Minibinder mutations against an F5/8 type C domain-containing protein

The target is an F5/8 type C domain-containing protein from Actinomycetes, possibly a single domain of it.

Target sequence: MALGRPTTASTYQSDGYGGCPCTPALATDGRNDTRWASTWADPQWLQVDLGSVRQLGHAQLVWESAYGKAYTIKVSDDGQNWRTAYATSSGDGGVDDFDLSASGRYVRLELTRRGTGYGYSLFHFGVHG

Starting binder sequence: AITEEQLRDLRESSRGFHETVERVVATATTVEEAIERAQREFAERLGPILERNPRARMMQALLPEYVEHVFRAARA

The predicted pose of the binder on its target:
């Protein structure tokens, strides 16, 4: 559902660092060789507009080495009023795969504690019915 | 969906990356030494994973910049 959808974030690396600019759209472009990367600070967020309200059954995060230890998936119909669909404080990088039971148009990944001294970087953010 | 092998590869790539960066930053005397060691040691550790996993290869390509950043921050 998120593939090729408008994706925004709090920050991204724009200065030629590590093959950047590493814009938010690169987390949802379906490519194995692109990534979104934030600046090296907490907190951060990444948000996708699914275009309409959808039933959301599953999410996948494919991390680069800069993963999130604590994060929340929030969903919204209007981009203003948010509901928590998933939360963890024990993220371990690699691939985080989990069920959702929510509906919404906007899906926001809120990243509150880095697992590393880097920042946050995603090869892929996937959302499915 | 990701296979169990792909999941193990990604976790090992991430763990190998962090452990390699920490080790070379702690023990190298120059950033150039740290980068060279990181590239060698990460490649040695991951071996076949680098041949089959394009995300691991991207992590490998990122090592110089991550090592430099962490090395300089540790000495600031």
């Amino acid at each position: 559902m998120a593939l090729g959808r408008p994706t925004t974030a709090s920050t991204y690396q724009s200065d030629g660092y590590g093959g950047c600019p590493c814009t938010p759209a690169l987390a949802t472009d379906g490519r194995n060789d692109t990534r979104w990367a934030s600046t090296w600070a907490d907190p951060q967020w990444l948000q996708v507009d699914l275009g309409s309200v959808r039933q959301l059954g599953h999410a996948q995060l494919v991390w680069e080495s800069a993963y999130g230890k604590a994060y929340t998936i929030k969903v919204s119909d209007d981009g203003q009023n948010w509901r928590t669909a998933y939360a963890t404080s024990s993220g371990d990088g690699g691939v985080d795969d989990f069920d959702l039971s929510a509906s919404g148009r906007y899906v926001r990944l809120e990243l509150t504690r880095r697992g590393t001294g880097y920042g946050y970087s995603l090869f892929h953010f996937g959302v499915h019915g | 969906a990701i296979t169990e092998e792909q999941l193990r590869d990604l976790r090992e790539s991430s763990r190998g990356f962090h452990e390699t960066v920490e080790r070379v930053v702690a023990t190298a005397t120059t950033v150039e030494e740290a980068i060279e060691r990181a590239q060698r040691e990460f490649a040695e550790r991951l071996g076949p994973i680098l041949e089959r996993n394009p995300r691991a290869r991207m992590m490998q390509a990122l090592l110089p910049e991550y090592v430099e950043h962490v090395f300089r921050a540790a000495r600031a």

All structures and binding effects here are computed rather than measured, and may be mistaken.

The first candidate carries F17->I and P54->D, and its predicted binding is weaker than that of the starting design. The binder trades an aromatic ring in helix 1 for a branched aliphatic group, and a rigid proline in helix 3 for an acid. Neither design settles reliably on the target, so there are no contacts to explain the difference.

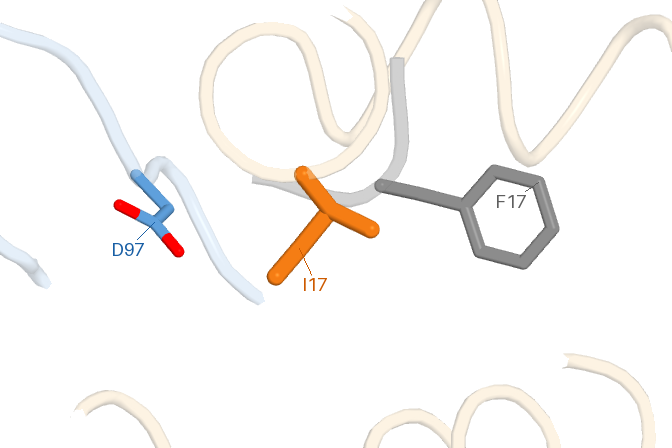
F17->I near target D97, with the old binder laid onto the new pose; in close-ups the old side chain is gray, the new one orange and target residues blue. Only one of the repeated predictions is pictured each time, with dashes for its possible hydrogen bonds; the text goes by what most predictions agree on, which may be fewer bonds.

After R11->M and E65->L, the binder is predicted to hold the target more loosely than the starting design does. Both mutations replace a charge with a hydrophobic group, in helix 1 and helix 3 respectively. The binding position remains uncertain, and the pair is dropped.

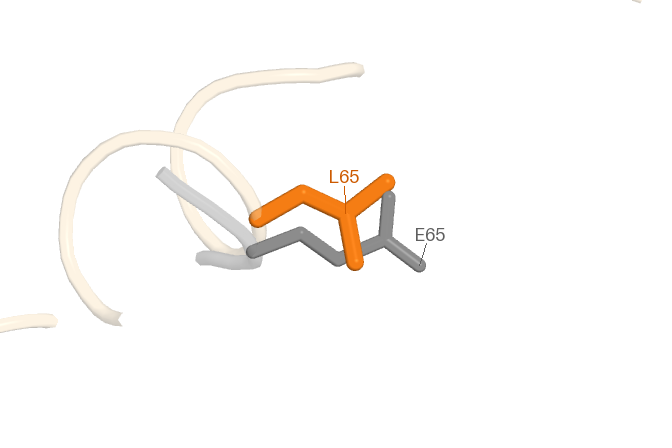
E65->L, with the old binder laid onto the new pose and no target residue near enough to draw.

A quick look at I2->T with M58->D suggests that the pair hurts predicted binding. Hydrophobic side chains in the binder's N-terminal loop and helix 3 become polar and acidic. Aspartate is costly to bury, but without a dependable model of the complex there is no telling whether that matters here.

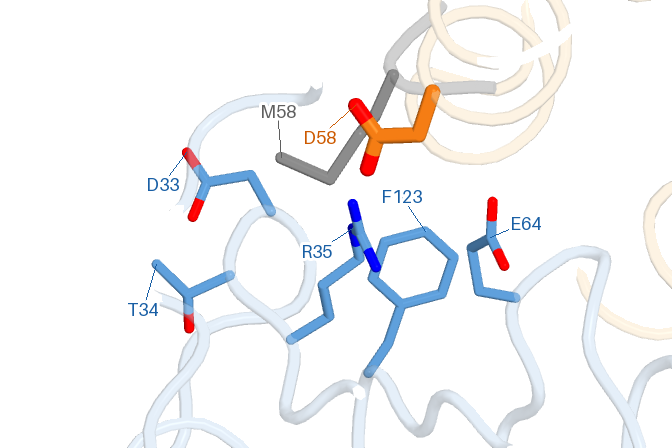
M58->D with target D33, T34, R35, E64 and F123.

With Y66->Q and V70->P, computed binding deteriorates relative to the starting design. Both sit late in binder helix 3, which loses an aromatic ring and gains a proline. Proline cannot donate a backbone hydrogen bond and may disrupt the helix, though no trustworthy contacts are available to support that reading.

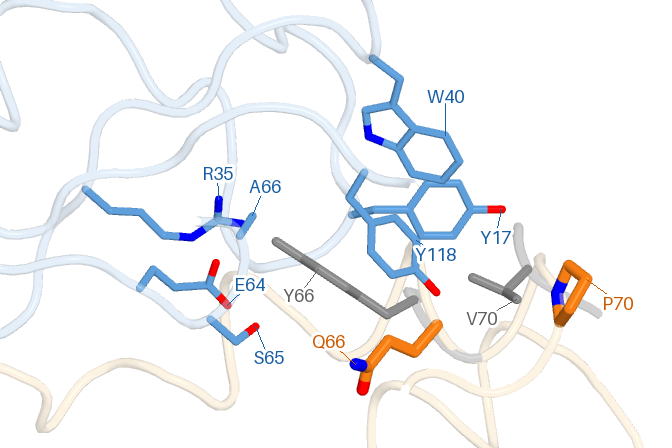
Y66->Q and V70->P with target Y17, R35, W40, E64, S65, A66 and Y118.

For the candidate with F17->L and E65->Q, predicted binding is weaker than at the start. These are mild changes: binder position 17 stays hydrophobic, and position 65 keeps its shape while losing its charge. The binder still finds no definite place on the target.

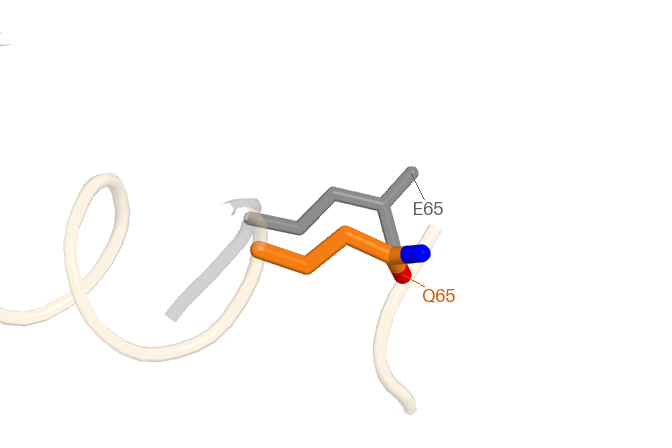
E65->Q, with the old binder laid onto the new pose and no target residue within drawing range.

After F17->L and H18->G, the modelled hold on the target is looser than the starting design's. Two neighboring rings disappear from binder helix 1, and glycine tends to destabilize helices. Either could contribute, but the placement is too uncertain to say.

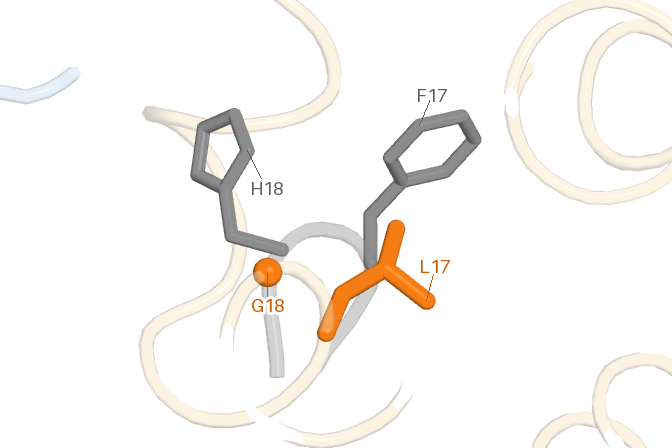
H18->G and F17->L, with the old binder laid onto the new pose and no target residue close enough to show.

On a quick pass, S14->T with P54->R seems to hurt predicted binding. Binder helix 1 gains a methyl group, and helix 3 a long, positively charged side chain. Again no reliable interface emerges to account for the result.

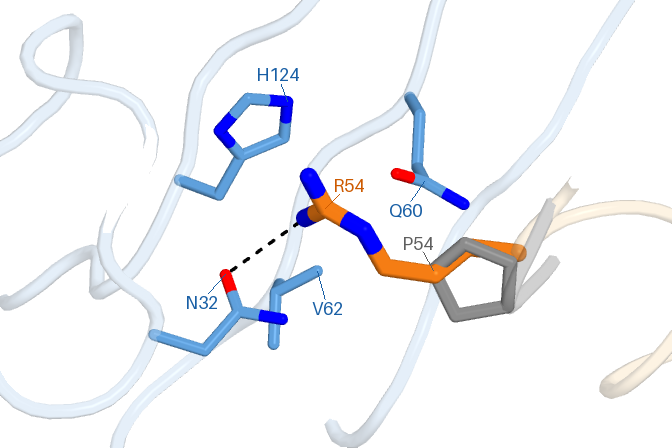
P54->R with target N32, Q60, V62 and H124, the old binder laid onto the new pose.

With L46->N and L62->I, computed binding falls below that of the starting design, which remains the best design so far. Binder helix 2 exchanges a hydrophobic residue for a polar one, and helix 3 takes on branching next to the backbone. Both substitutes favor helices less than leucine does, but the cause is unresolved without a settled complex.

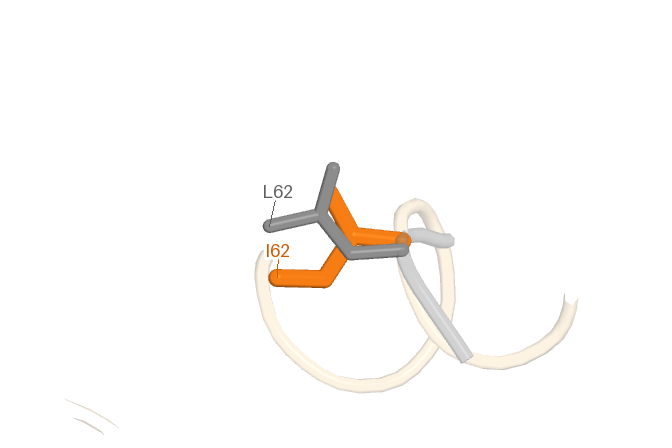
L62->I, with the old binder laid onto the new pose and no target residue near enough to appear.

The next candidate carries L7->A and M58->T, and its predicted binding is far stronger than that of the starting design. The binder now takes up a well-defined position. Its A7, in helix 1, rests against target V95, and its T58, in helix 3, against target F123, both of them strand residues. Each new side chain is smaller than the old one, so reduced bulk may let the helices sit close to this hydrophobic surface. The credit cannot be divided between the mutations. Both are kept in what becomes the best design so far.

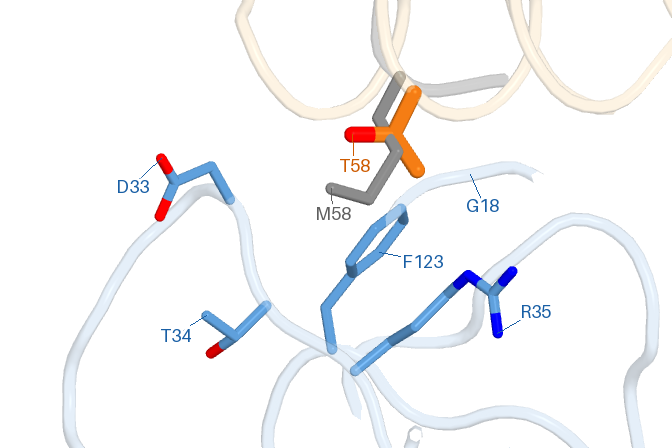
M58->T with target G18, D33, T34, R35 and F123.

After R11->M and Y66->L, the binder is predicted to hold on far more loosely than the best design so far. Binder R11 had hydrogen-bonded to the backbone of target V95. Binder Y66 had lain against target W40, E64, S65 and Y118, with a hydrogen bond to E64. Methionine cannot replace the arginine's bond, and leucine lacks a flat ring to set against the target's aromatics. Either loss might explain why the binder no longer docks reliably, and neither mutation is kept.

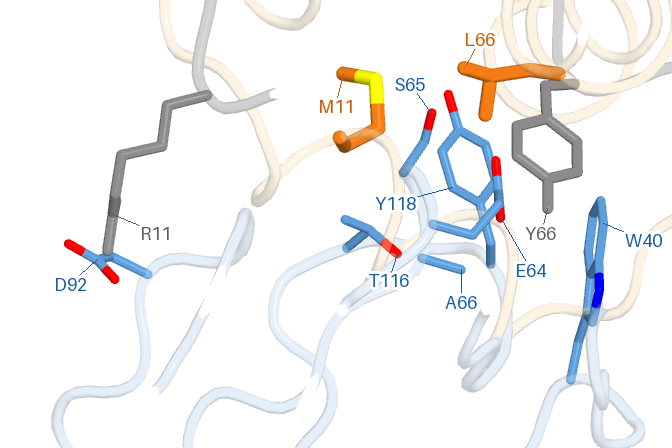
Y66->L and R11->M with target W40, E64, S65, A66, D92, T116 and Y118, the variant laid onto the earlier design's pose.

A quick look at M59->Q suggests that it helps predicted binding. In binder helix 3, the methionine had leaned against target E64, whereas the glutamine forms a hydrogen bond with target S65. The side chains have similar reach, so the gain plausibly comes from offering an amide tip to a polar loop. This mutation acts alone, and it joins the best design so far.

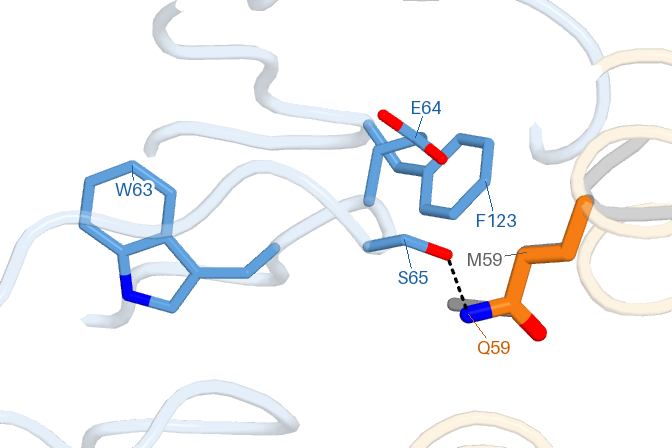
M59->Q with target W63, E64, S65 and F123.

With P54->D and Q59->Y, computed binding deteriorates sharply against the best design so far. Binder P54 had only grazed target N32 and D33, while binder Q59 supplied the hydrogen bond to target S65. The candidate has no dependable docked position. An aspartate could be repelled by target D33, and a tyrosine may be too bulky for the glutamine's place, but the two effects cannot be separated. Both mutations are discarded.

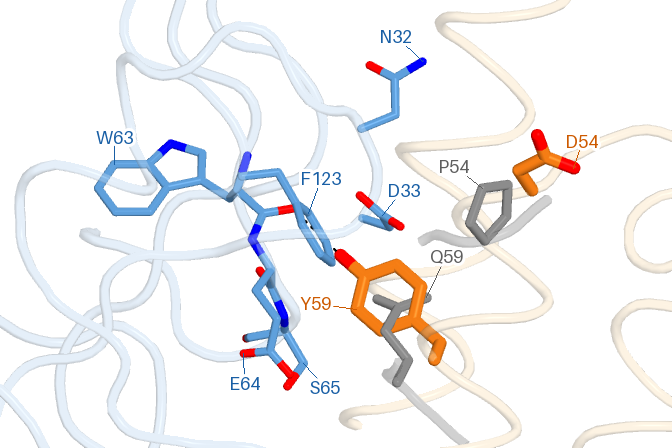
Q59->Y and P54->D with target N32, D33, W63, E64, S65 and F123.

For the T20->L candidate, predicted binding is weaker than that of the best design so far. Neither side chain at this position in binder helix 1 makes lasting contact with the target, yet nearby residues shift. Binder H18 leaves target S65 and Y67 for T116 and Y118, hydrogen-bonding to the latter, and binder F17 loses touch with target Y118. The larger leucine may act indirectly, nudging the helix into a less favorable arrangement. Threonine stays.

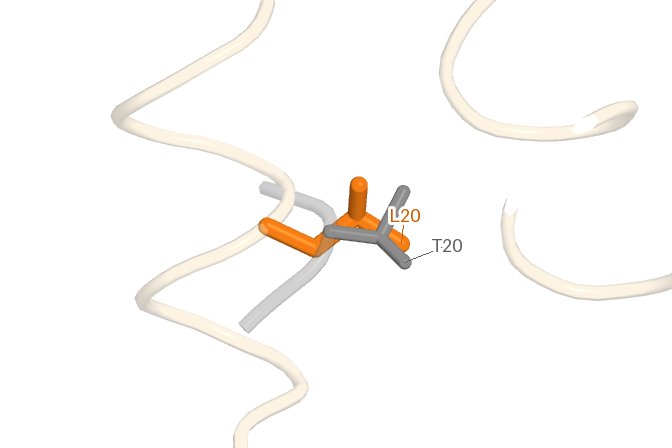
T20->L, with no target residue close enough to draw.

After L46->F and H69->D, the modelled hold is far looser than that of the best design so far. Binder position 46, in helix 2, stays out of regular contact with the target. In helix 3, D69 still touches target W40 but lacks the histidine's hydrogen bond to the backbone of target G117. Binder E65 also loses target W40 and binder Y66 loses its packing against target E64, while binder H18 picks up target T116 and Y118. A carboxylate may be a poor substitute for a ring beside tryptophan, or the phenylalanine may disturb the binder's fold. The pair is dropped.

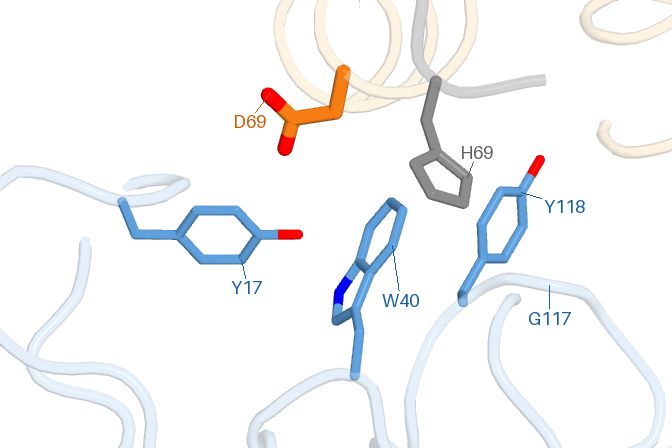
H69->D with target Y17, W40, G117 and Y118.

On a quick pass, Q59->T seems to hurt predicted binding badly. The glutamine's hydrogen bond to target S65 gives way to a complex with no clear geometry. Threonine is polar too, but short and branched near the backbone. Since methionine was tolerated at this binder position, the likely requirement is a long, flexible side chain, with a polar tip as an added benefit. Q59 is retained.

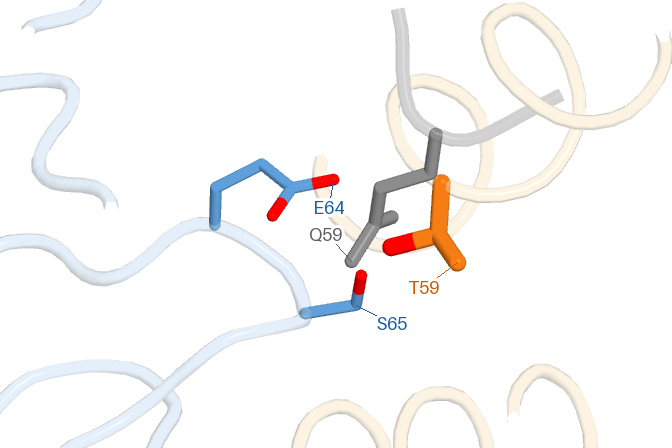
Q59->T with target E64 and S65.

With H18->N and R55->S, computed binding drops far below that of the best design so far. Binder H18 had nestled against target S65 and Y67, and binder R55 had stretched across target N32, V62 and F123. Both replacements are smaller and probably cannot cover the same surfaces. The binder's placement becomes uncertain, the blame cannot be assigned to one mutation, and neither is kept.

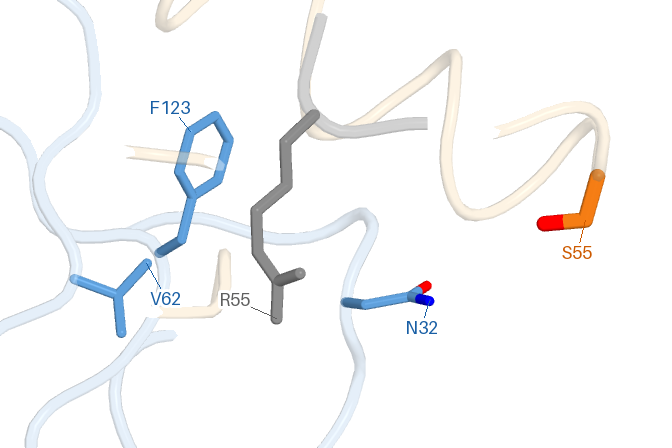
R55->S with target N32, V62 and F123, the variant laid onto the earlier design's pose.

The candidate with Y66->F and V70->D has stronger predicted binding than the best design so far. Binder F66 keeps a ring against target W40 and Y118 and now touches target A66, giving up the tyrosine's contacts with target E64 and S65, hydrogen bond included. One helical turn along, binder D70 preserves the valine's contact with target Y118 and adds a hydrogen bond to it. Elsewhere, binder T58 reaches target R35, binder F17 leaves target Y118, and binder H69 touches target G117 without bonding to its backbone.

The ring at binder position 66 therefore seems to matter more than its hydroxyl, and the bond to target G117 appears dispensable. The aspartate's new hydrogen bond could explain the gain, though neither mutation is tested alone. Both are carried forward.

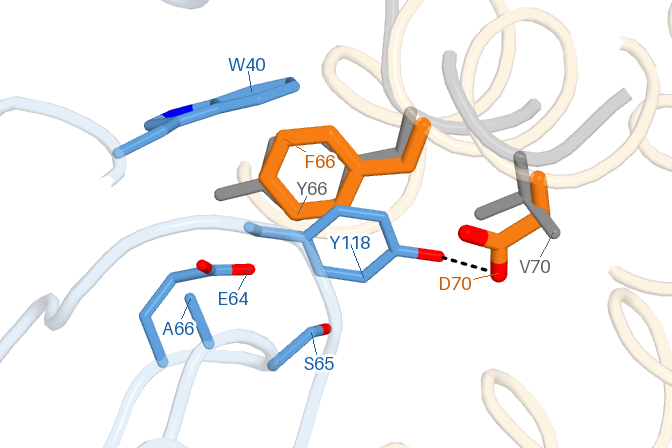
Y66->F and V70->D with target W40, E64, S65, A66 and Y118.

After R55->M and E65->N, the binder is predicted to hold on more loosely than the best design so far. Binder M55 still meets target N32 and F123 but misses V62. Binder N65 keeps target Y17 and loses W40, while its backbone gains a hydrogen bond to target Y118. Binder A7, L10 and T58 also part from target V95, G94 and R35 respectively, although binder R11 now lies against V95. The shorter side chains may cover less of the target and let the binder shift. The pair is not kept.

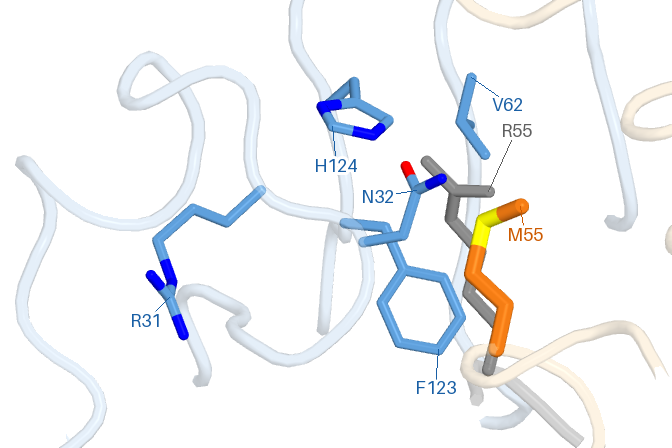
R55->M with target R31, N32, V62, F123 and H124.

A quick look at F17->N with P54->H suggests a large loss of predicted binding against the best design so far. Binder F17 had rested on target S65, and binder P54 on target N32 and D33. After the mutations, no reliable docking remains. Losing the phenyl ring's surface or crowding the target loop with histidine could each be responsible, and both mutations are dropped.

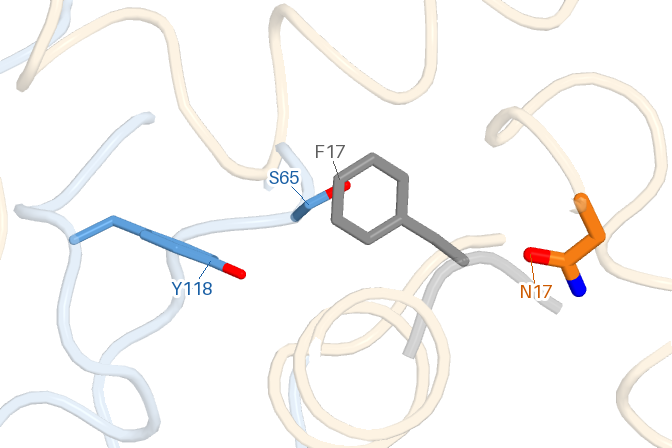
F17->N with target S65 and Y118, the variant laid onto the earlier design's pose.

The best design overall combines L7->A, M58->T, M59->Q, Y66->F and V70->D. Its predicted binding is far stronger than the starting design's, and its interface is modelled with confidence.

Final binder sequence: AITEEQARDLRESSRGFHETVERVVATATTVEEAIERAQREFAERLGPILERNPRARTQQALLPEFVEHDFRAARA

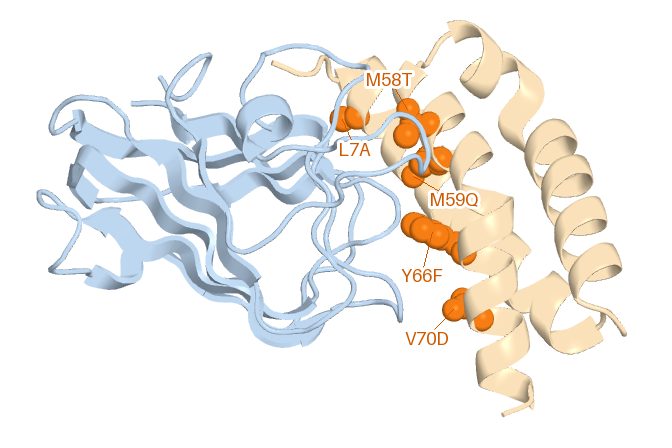
The whole final complex, with the target pale blue, the binder pale orange and side chains that differ from the start as orange spheres.

The predictions favor a binder that lays helices 1 and 3 across the target's strands and adjoining loops. At target V95 and F123, they favor small side chains, A7 and T58, supported as a pair. Around these, binder I2 and L10 provide hydrophobic cover for target V62 and F123, and the long R55 spans target N32, V62 and F123. Binder R11 bonds to the backbone of target V95 and forms a salt bridge with target D97.

At target S65, the clearest preference is for a long, flexible hydrogen-bonding side chain, Q59, with the rings of binder F17 and H18 alongside. The target's aromatic loop residues Y17, W40 and Y118 are covered by binder L62, E65, F66, H69 and D70. Here the predictions favor rings at 66 and 69, and a hydrogen-bond partner for target Y118 at 70.

They disfavor threonine at binder position 59 and leucine at 20, even though the latter is not a contact residue. With less certainty, because these mutations come in pairs, they also argue against replacing R11 or P54, shortening R55 or E65, putting tyrosine at 59, and removing the rings at 17, 18, 66 or 69.